# Editing a nanobody against sulfur carrier protein ThiS

The target, ThiS: MIAIKVNQEDHHILENITLQEFVENLKIQTNGIAIAINNTVVKKTDWSSRLLQNNDDILIIKSTQGG

The starting nanobody, numbered sequentially along its chain: EVQLQASGGGLVQAGGSLRLSCAASGRTSSIGLMAWFRQAPGKEREFVTAIILPNGRTSYTDSVKGRFTISRDNAKNTVYLEMNSLKPEDTAVYYCATQDPTRFIFVLDEEVFDYWGQGTQVTVSS

Computed backbone of the complex, before any changes:
Amino acid sequence: MIAIKVNQEDHHILENITLQEFVENLKIQTNGIAIAINNTVVKKTDWSSRLLQNNDDILIIKSTQGG
Amino acid sequence: EVQLQASGGGLVQAGGSLRLSCAASGRTSSIGLMAWFRQAPGKEREFVTAIILPNGRTSYTDSVKGRFTISRDNAKNTVYLEMNSLKPEDTAVYYCATQDPTRFIFVLDEEVFDYWGQGTQVTVSS
Repeated sequence: MIAIKVNQEDHHILENITLQEFVENLKIQTNGIAIAINNTVVKKTDWSSRLLQNNDDILIIKSTQGG
Repeated sequence: EVQLQASGGGLVQAGGSLRLSCAASGRTSSIGLMAWFRQAPGKEREFVTAIILPNGRTSYTDSVKGRFTISRDNAKNTVYLEMNSLKPEDTAVYYCATQDPTRFIFVLDEEVFDYWGQGTQVTVSS
């Protein structure tokens, strides 16, 4: 397993998964979100090729939409 | 609605081997992941290993890599833990656990596991 941080919370996850697989597995809506790993935004077109690594610091940023 | 039964623990000398079993019953057709955790006396329960049931992908904590092997028998709804080259520090109560099918996420922290078996004691003497 690997240790990562997601929105400042520590988690242990399955190794050898891509950012795309991880996001899909969390069952969150991907419209209107941006993701940074280690303070660098990962373009959505790169999510399927970015393999998560031990100690990755993942920030998921959801667009706020007016209510 | 899933019941788990862990078994196979015992007393073994250092360097020895044991095989644990976790049998699942109830609504087993939707189980996506099975894991083993262990708790040594006076310590927090810790992740040991997991297997993704549809594709057989596995994960191990570093201290057991190369010594422990998790496997599944789909026909018996049973997961096994082969423990080789056992050390006194492997002494613990071993628990199997799974997530509710509606959860099924790749997170391996204990709080995301919804169903737990009763533990089976493993004692490794020097």

All structures and binding effects here were computed; none were measured.

## L33->T + T102->S

The binder's L33, in CDR1, had no lasting target contact, while T102, in CDR3, made a backbone hydrogen bond to the target's K27. The model reported improved binding, and this design became the baseline.

T33 made no steady contact either, and S102 only grazed K27. Nearby, the binder's F104 gained contact with the target's L26, so the loop may have resettled. Neither edit can be credited individually.

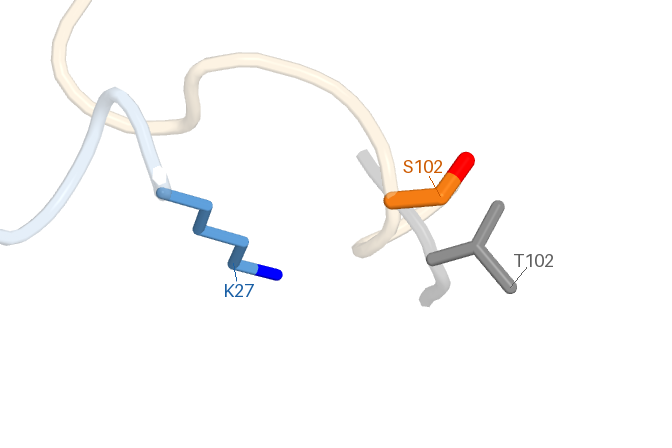
T102->S beside the target's K27, with the old side chain gray, the new one orange and target residues blue. Only one of the repeated predictions is pictured each time, with dashes for its possible hydrogen bonds; the text counts only contacts that most of the models share.

## Q99->F

Q99, in CDR3, had no steady contact with ThiS. Predicted binding moved neither up nor down, and the baseline stood. F99 did not engage the target either, which probably explains why so different a side chain mattered so little.

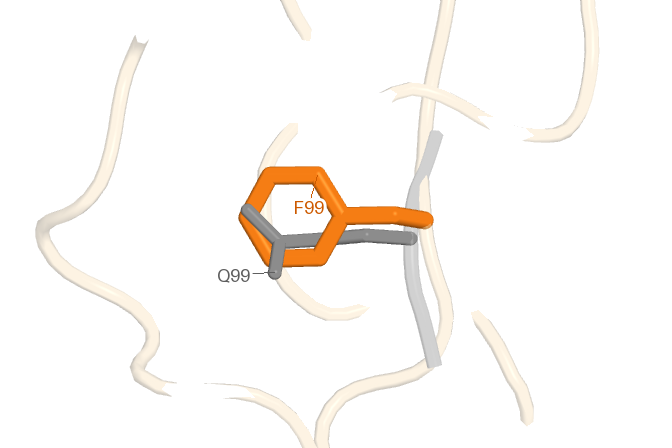
Q99->F, with no target residue close enough to draw.

## Q99->F + F104->N

This design paired the same edit with one at CDR3's F104, which lay against the target's helix residues N25 and L26. The modelled complex showed improved binding, and both edits entered the baseline.

N104 touched the target's F22 and N25 and hydrogen-bonded to the backbone of both. Since Q99->F alone had been neutral, the asparagine was the likely cause: its short amide could satisfy backbone groups that a phenyl ring could only cover.

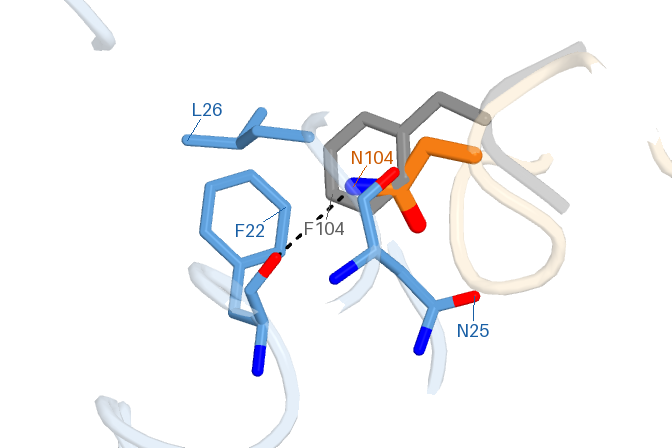
F104->N with the target's F22, N25 and L26.

## N104->S + F106->I

N104 supplied those backbone bonds. CDR3's F106 rested on the target's L14, I17, E21 and N25, and paired backbone to backbone with L14. With both edits installed, the nanobody was predicted to be a far inferior binder.

S104 bonded to N25 but lost F22. I106 kept the backbone pairing and traded E21 for F22. Shortening the amide and removing the broad ring may both have cost something.

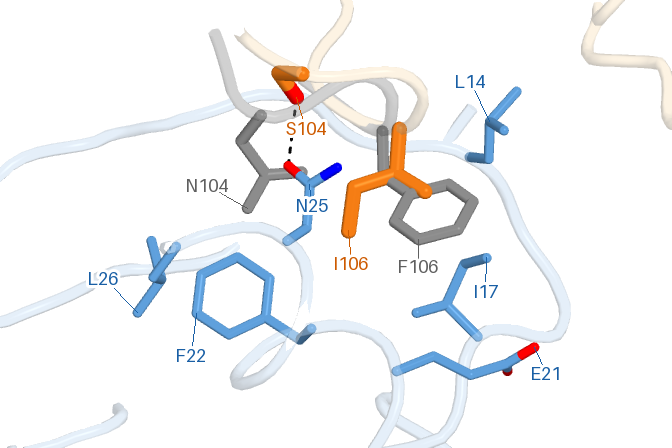
N104->S + F106->I with the target's L14, I17, E21, F22, N25 and L26.

## R57->K + N104->F

R57, in CDR2, touched the target's L14 and I17, bonded to the N16 backbone and formed a salt bridge with E21. N104 gripped the helix backbone. The model returned severely impaired binding.

K57 kept those contacts except I17, while the restored F104 covered F22, N25 and L26 without hydrogen bonding. Losing the amide probably hurt, though lysine may have contributed.

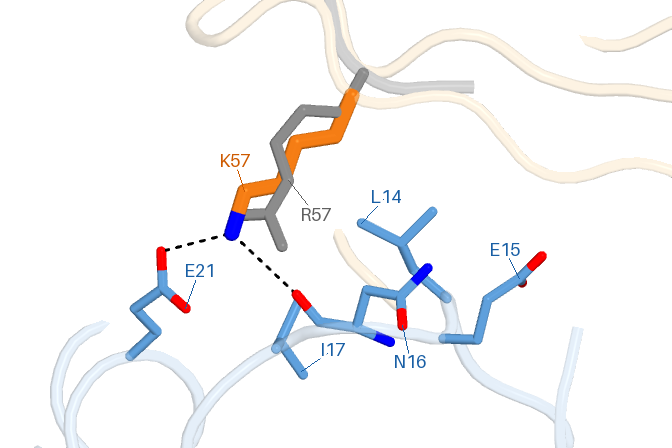
R57->K with the target's L14, E15, N16, I17 and E21.

## S59->A

CDR2's S59 sat against the target's M1, hydrogen-bonding to its backbone and to E15. Per the model, binding fell far below the baseline.

A59 only brushed M1 and L14, and a new salt bridge from the binder's K65 to E15 did not compensate. Alanine is serine without the hydroxyl, so that small polar group was probably an important anchor.

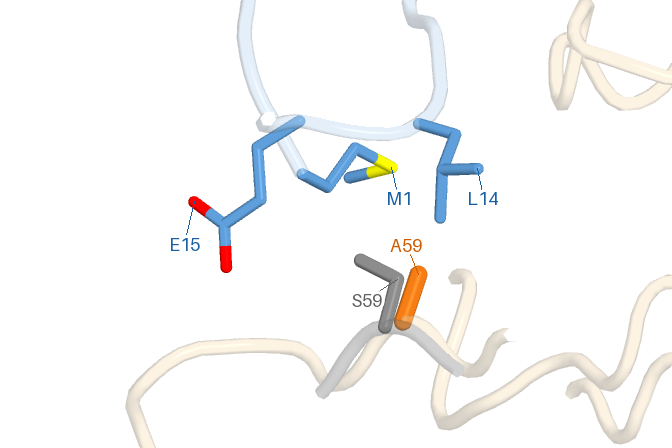
S59->A with the target's M1, L14 and E15.

## S102->G + N104->K

S102 lightly touched the target's K27, and N104 bonded to F22 and N25. Following these edits, predicted binding was greatly impaired.

The model could not place this binder reliably, leaving no contacts to interpret. Glycine may have loosened the loop, or lysine may have been too long for asparagine's niche.

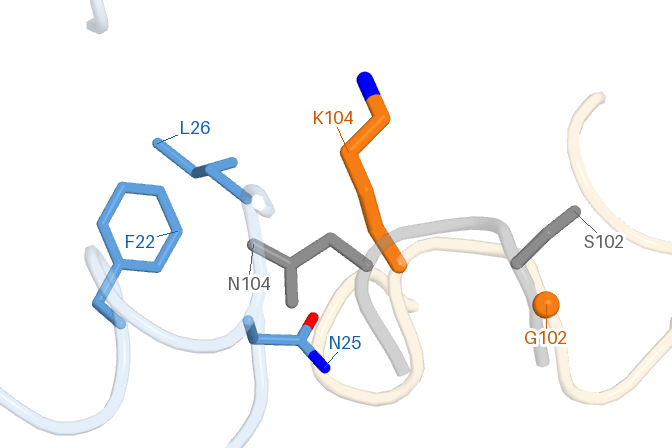
S102->G + N104->K with the target's F22, N25 and L26.

## N104->S

Here serine alone replaced N104, the partner of the target's F22 and N25 backbones. The result was predicted to be an inferior binder.

S104 touched and bonded to N25 but no longer reached F22, suggesting that polarity needed the right length too. The drop was smaller than with N104->S + F106->I, implying that isoleucine had added its own penalty.

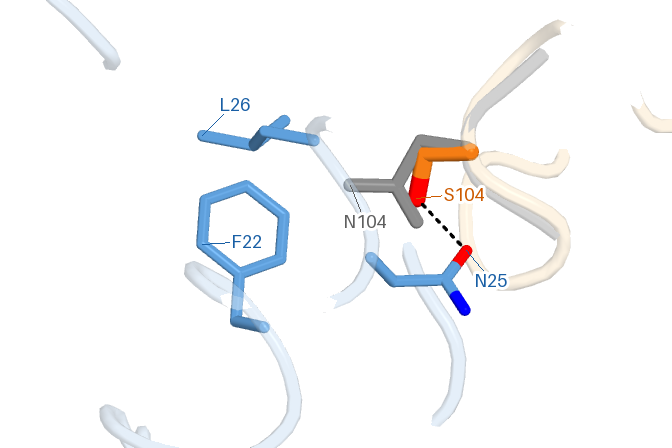
N104->S with the target's F22, N25 and L26.

## N104->Q + F106->G

N104 held the target's helix, while F106 spanned L14, I17, E21 and N25. The model's output was sharply impaired binding.

No dependable arrangement emerged. Glutamine lengthened the amide's reach and glycine removed the ring altogether, so either could have disrupted the fit.

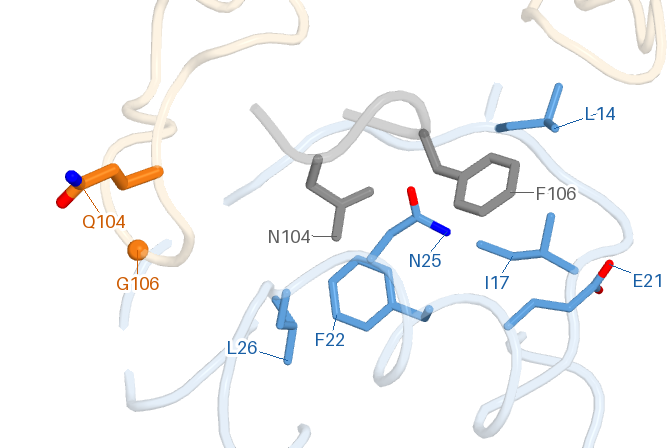
N104->Q + F106->G, laid onto the earlier design's pose, with the target's L14, I17, E21, F22, N25 and L26.

## S59->N + F106->Q

S59 bonded to the target's M1 and E15, and F106 covered the patch around L14 and I17. Computed binding moved steeply downward from the baseline.

The binder's position was uncertain. Asparagine may have crowded the serine's site, and polar glutamine seemed a poor match for leucine and isoleucine.

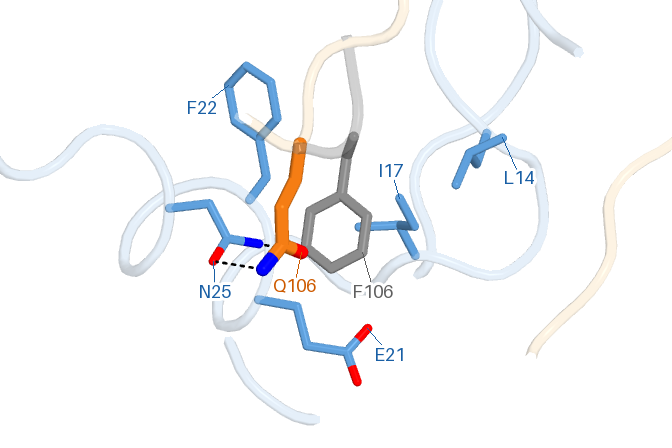
F106->Q with the target's L14, I17, E21, F22 and N25.

## F106->L + D109->E

F106 lay on that same patch, while CDR3's D109 touched and hydrogen-bonded to the target's strand residues H11 and H12. The modelled complex showed much poorer binding.

Its geometry was too uncertain to read. Both edits preserved broad chemistry, hydrophobic and acidic respectively, which hinted that shape mattered at one site or both.

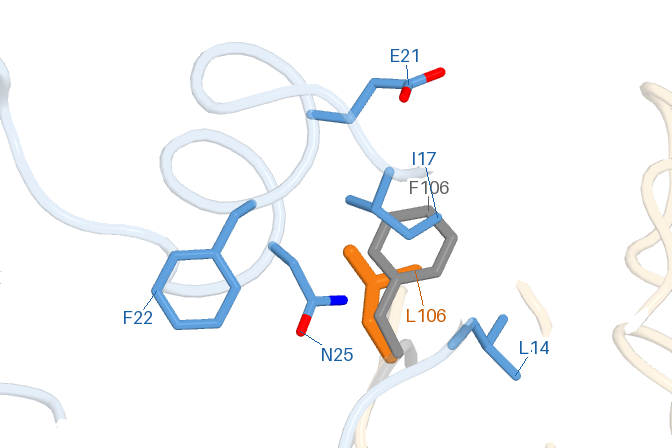
F106->L with the target's L14, I17, E21, F22 and N25.

## F106->L + L108->A

Alongside F106 on the target's L14 and I17, CDR3's L108 contacted M1 and I13 and paired with the H12 backbone. With these edits, the nanobody was expected to be a far weaker binder.

The model found no trustworthy placement. Shrinking two hydrophobic side chains plausibly left too little surface to bury.

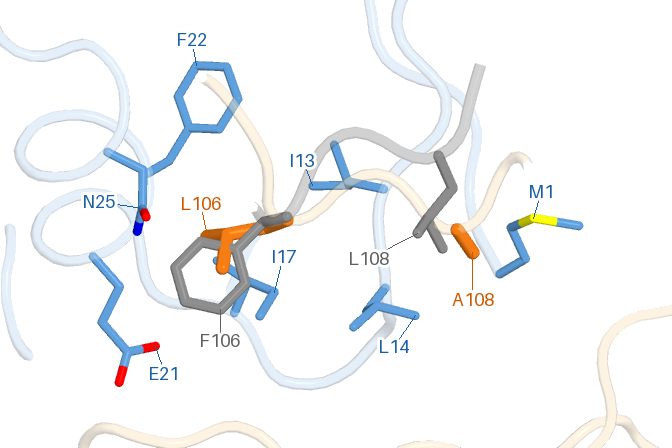
F106->L + L108->A with the target's M1, I13, L14, I17, E21, F22 and N25.

## R103->K

CDR3's R103 made only glancing contact with the target's K27. The model indicated improved binding, and the edit joined the baseline.

K103 kept the positive charge and just skimmed the target's N25. These contacts did not explain the gain.

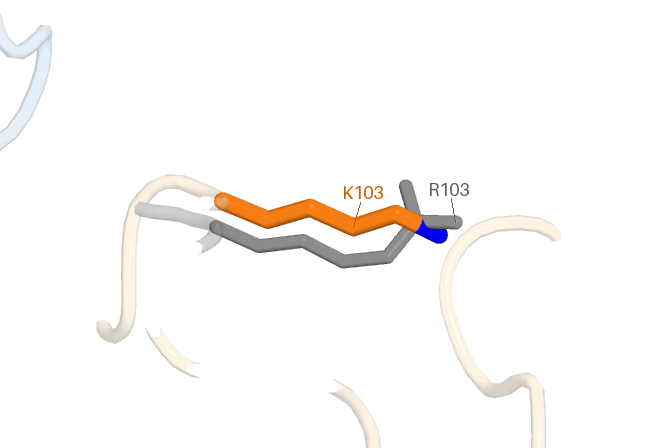
R103->K, with no target residue near enough to draw.

## I105->P + F106->Y

CDR3's I105 leaned on the target's N25, next to F106 on L14, I17, E21 and N25. Predicted binding stayed about level, so the baseline was retained.

P105 and Y106 preserved those contacts, although the binder's N104 shifted its backbone bond from F22 to N25. Tyrosine retains a flat aromatic ring, which likely let it fill the same space.

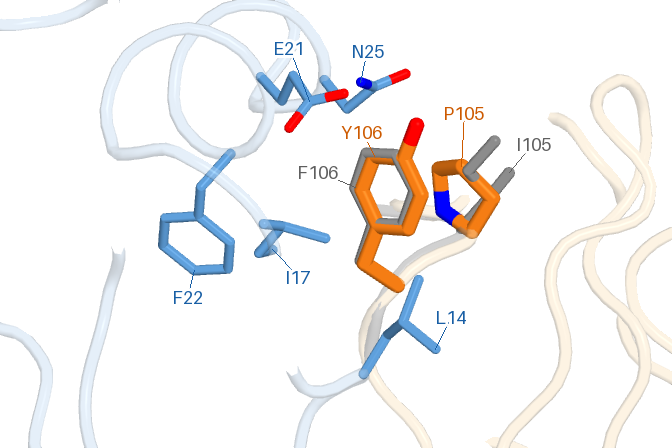
I105->P + F106->Y with the target's L14, I17, E21, F22 and N25.

## R57->N + D109->S

R57 touched the target's L14 and formed a salt bridge with E21, while D109 bonded to H11 and H12. Following the edits, the complex showed a large loss of predicted binding.

It could not be modelled with confidence. Both replacements were shorter and uncharged, so either anchor may have been lost.

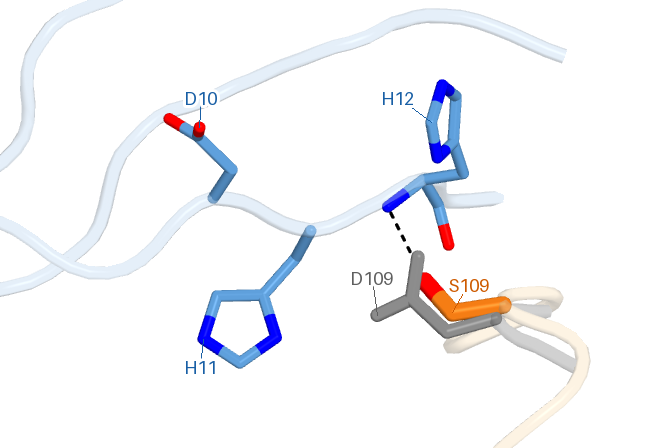
D109->S with the target's D10, H11 and H12.

## F106->Y + V107->R

F106 occupied its usual patch, and neighboring V107 only brushed the target's H11, H12, I13 and F22. The model rated this a roughly equivalent binder, and neither edit was kept.

Y106 again matched phenylalanine's contacts. R107 touched and bonded to H11, but the binder's D109 lost its bond to H11 and N104 let go of F22. The gains and losses may have cancelled.

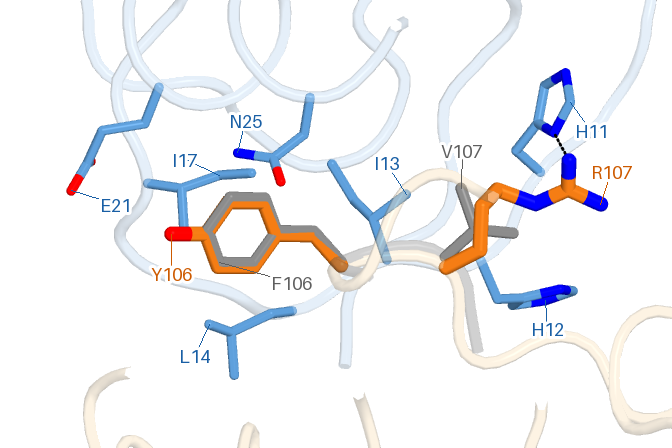
F106->Y + V107->R with the target's H11, H12, I13, L14, I17, E21 and N25.

## The final design

The best design carried L33->T + Q99->F + T102->S + R103->K + F104->N. It was predicted to bind far better than the starting nanobody, with moderate confidence in the modelled interface.

Its sequence: EVQLQASGGGLVQAGGSLRLSCAASGRTSSIGTMAWFRQAPGKEREFVTAIILPNGRTSYTDSVKGRFTISRDNAKNTVYLEMNSLKPEDTAVYYCATFDPSKNIFVLDEEVFDYWGQGTQVTVSS

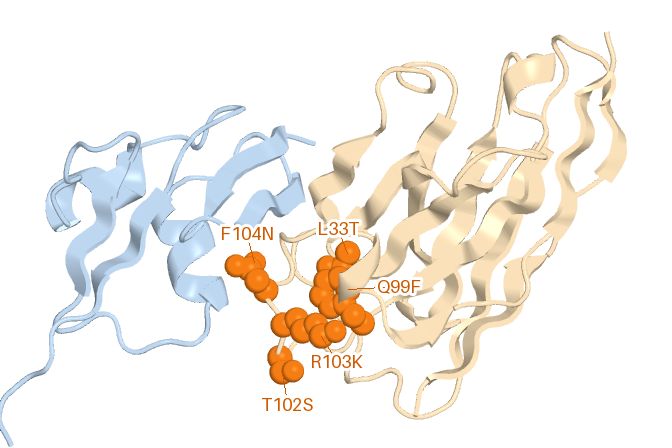
The final complex, with ThiS pale blue, the binder pale orange and side chains that differ from the start as orange spheres.

## What ThiS wants from a binder

The predictions favored a CDR3 reaching from the target's H11–I13 strand to its helix. Binder position 104 preferred asparagine, able to bond to the helix backbone around F22, over serine or phenylalanine. Position 106 appeared to need an aromatic ring across the target's L14, I17, E21 and N25. Phenylalanine and tyrosine both served, while every non-aromatic replacement fared badly, though always alongside another edit.

In CDR2, the predictions favored serine's small hydroxyl at 59, beside the target's M1, and lysine was preferred to arginine at CDR3's 103 for unclear reasons. Evidence from paired edits also supported keeping the binder's R57 against E21, hydrophobic L108 against M1 and I13, and D109 against H11 and H12. The changes to avoid were removing the ring at 106 and altering the length or polarity of the hydrogen-bonding anchors.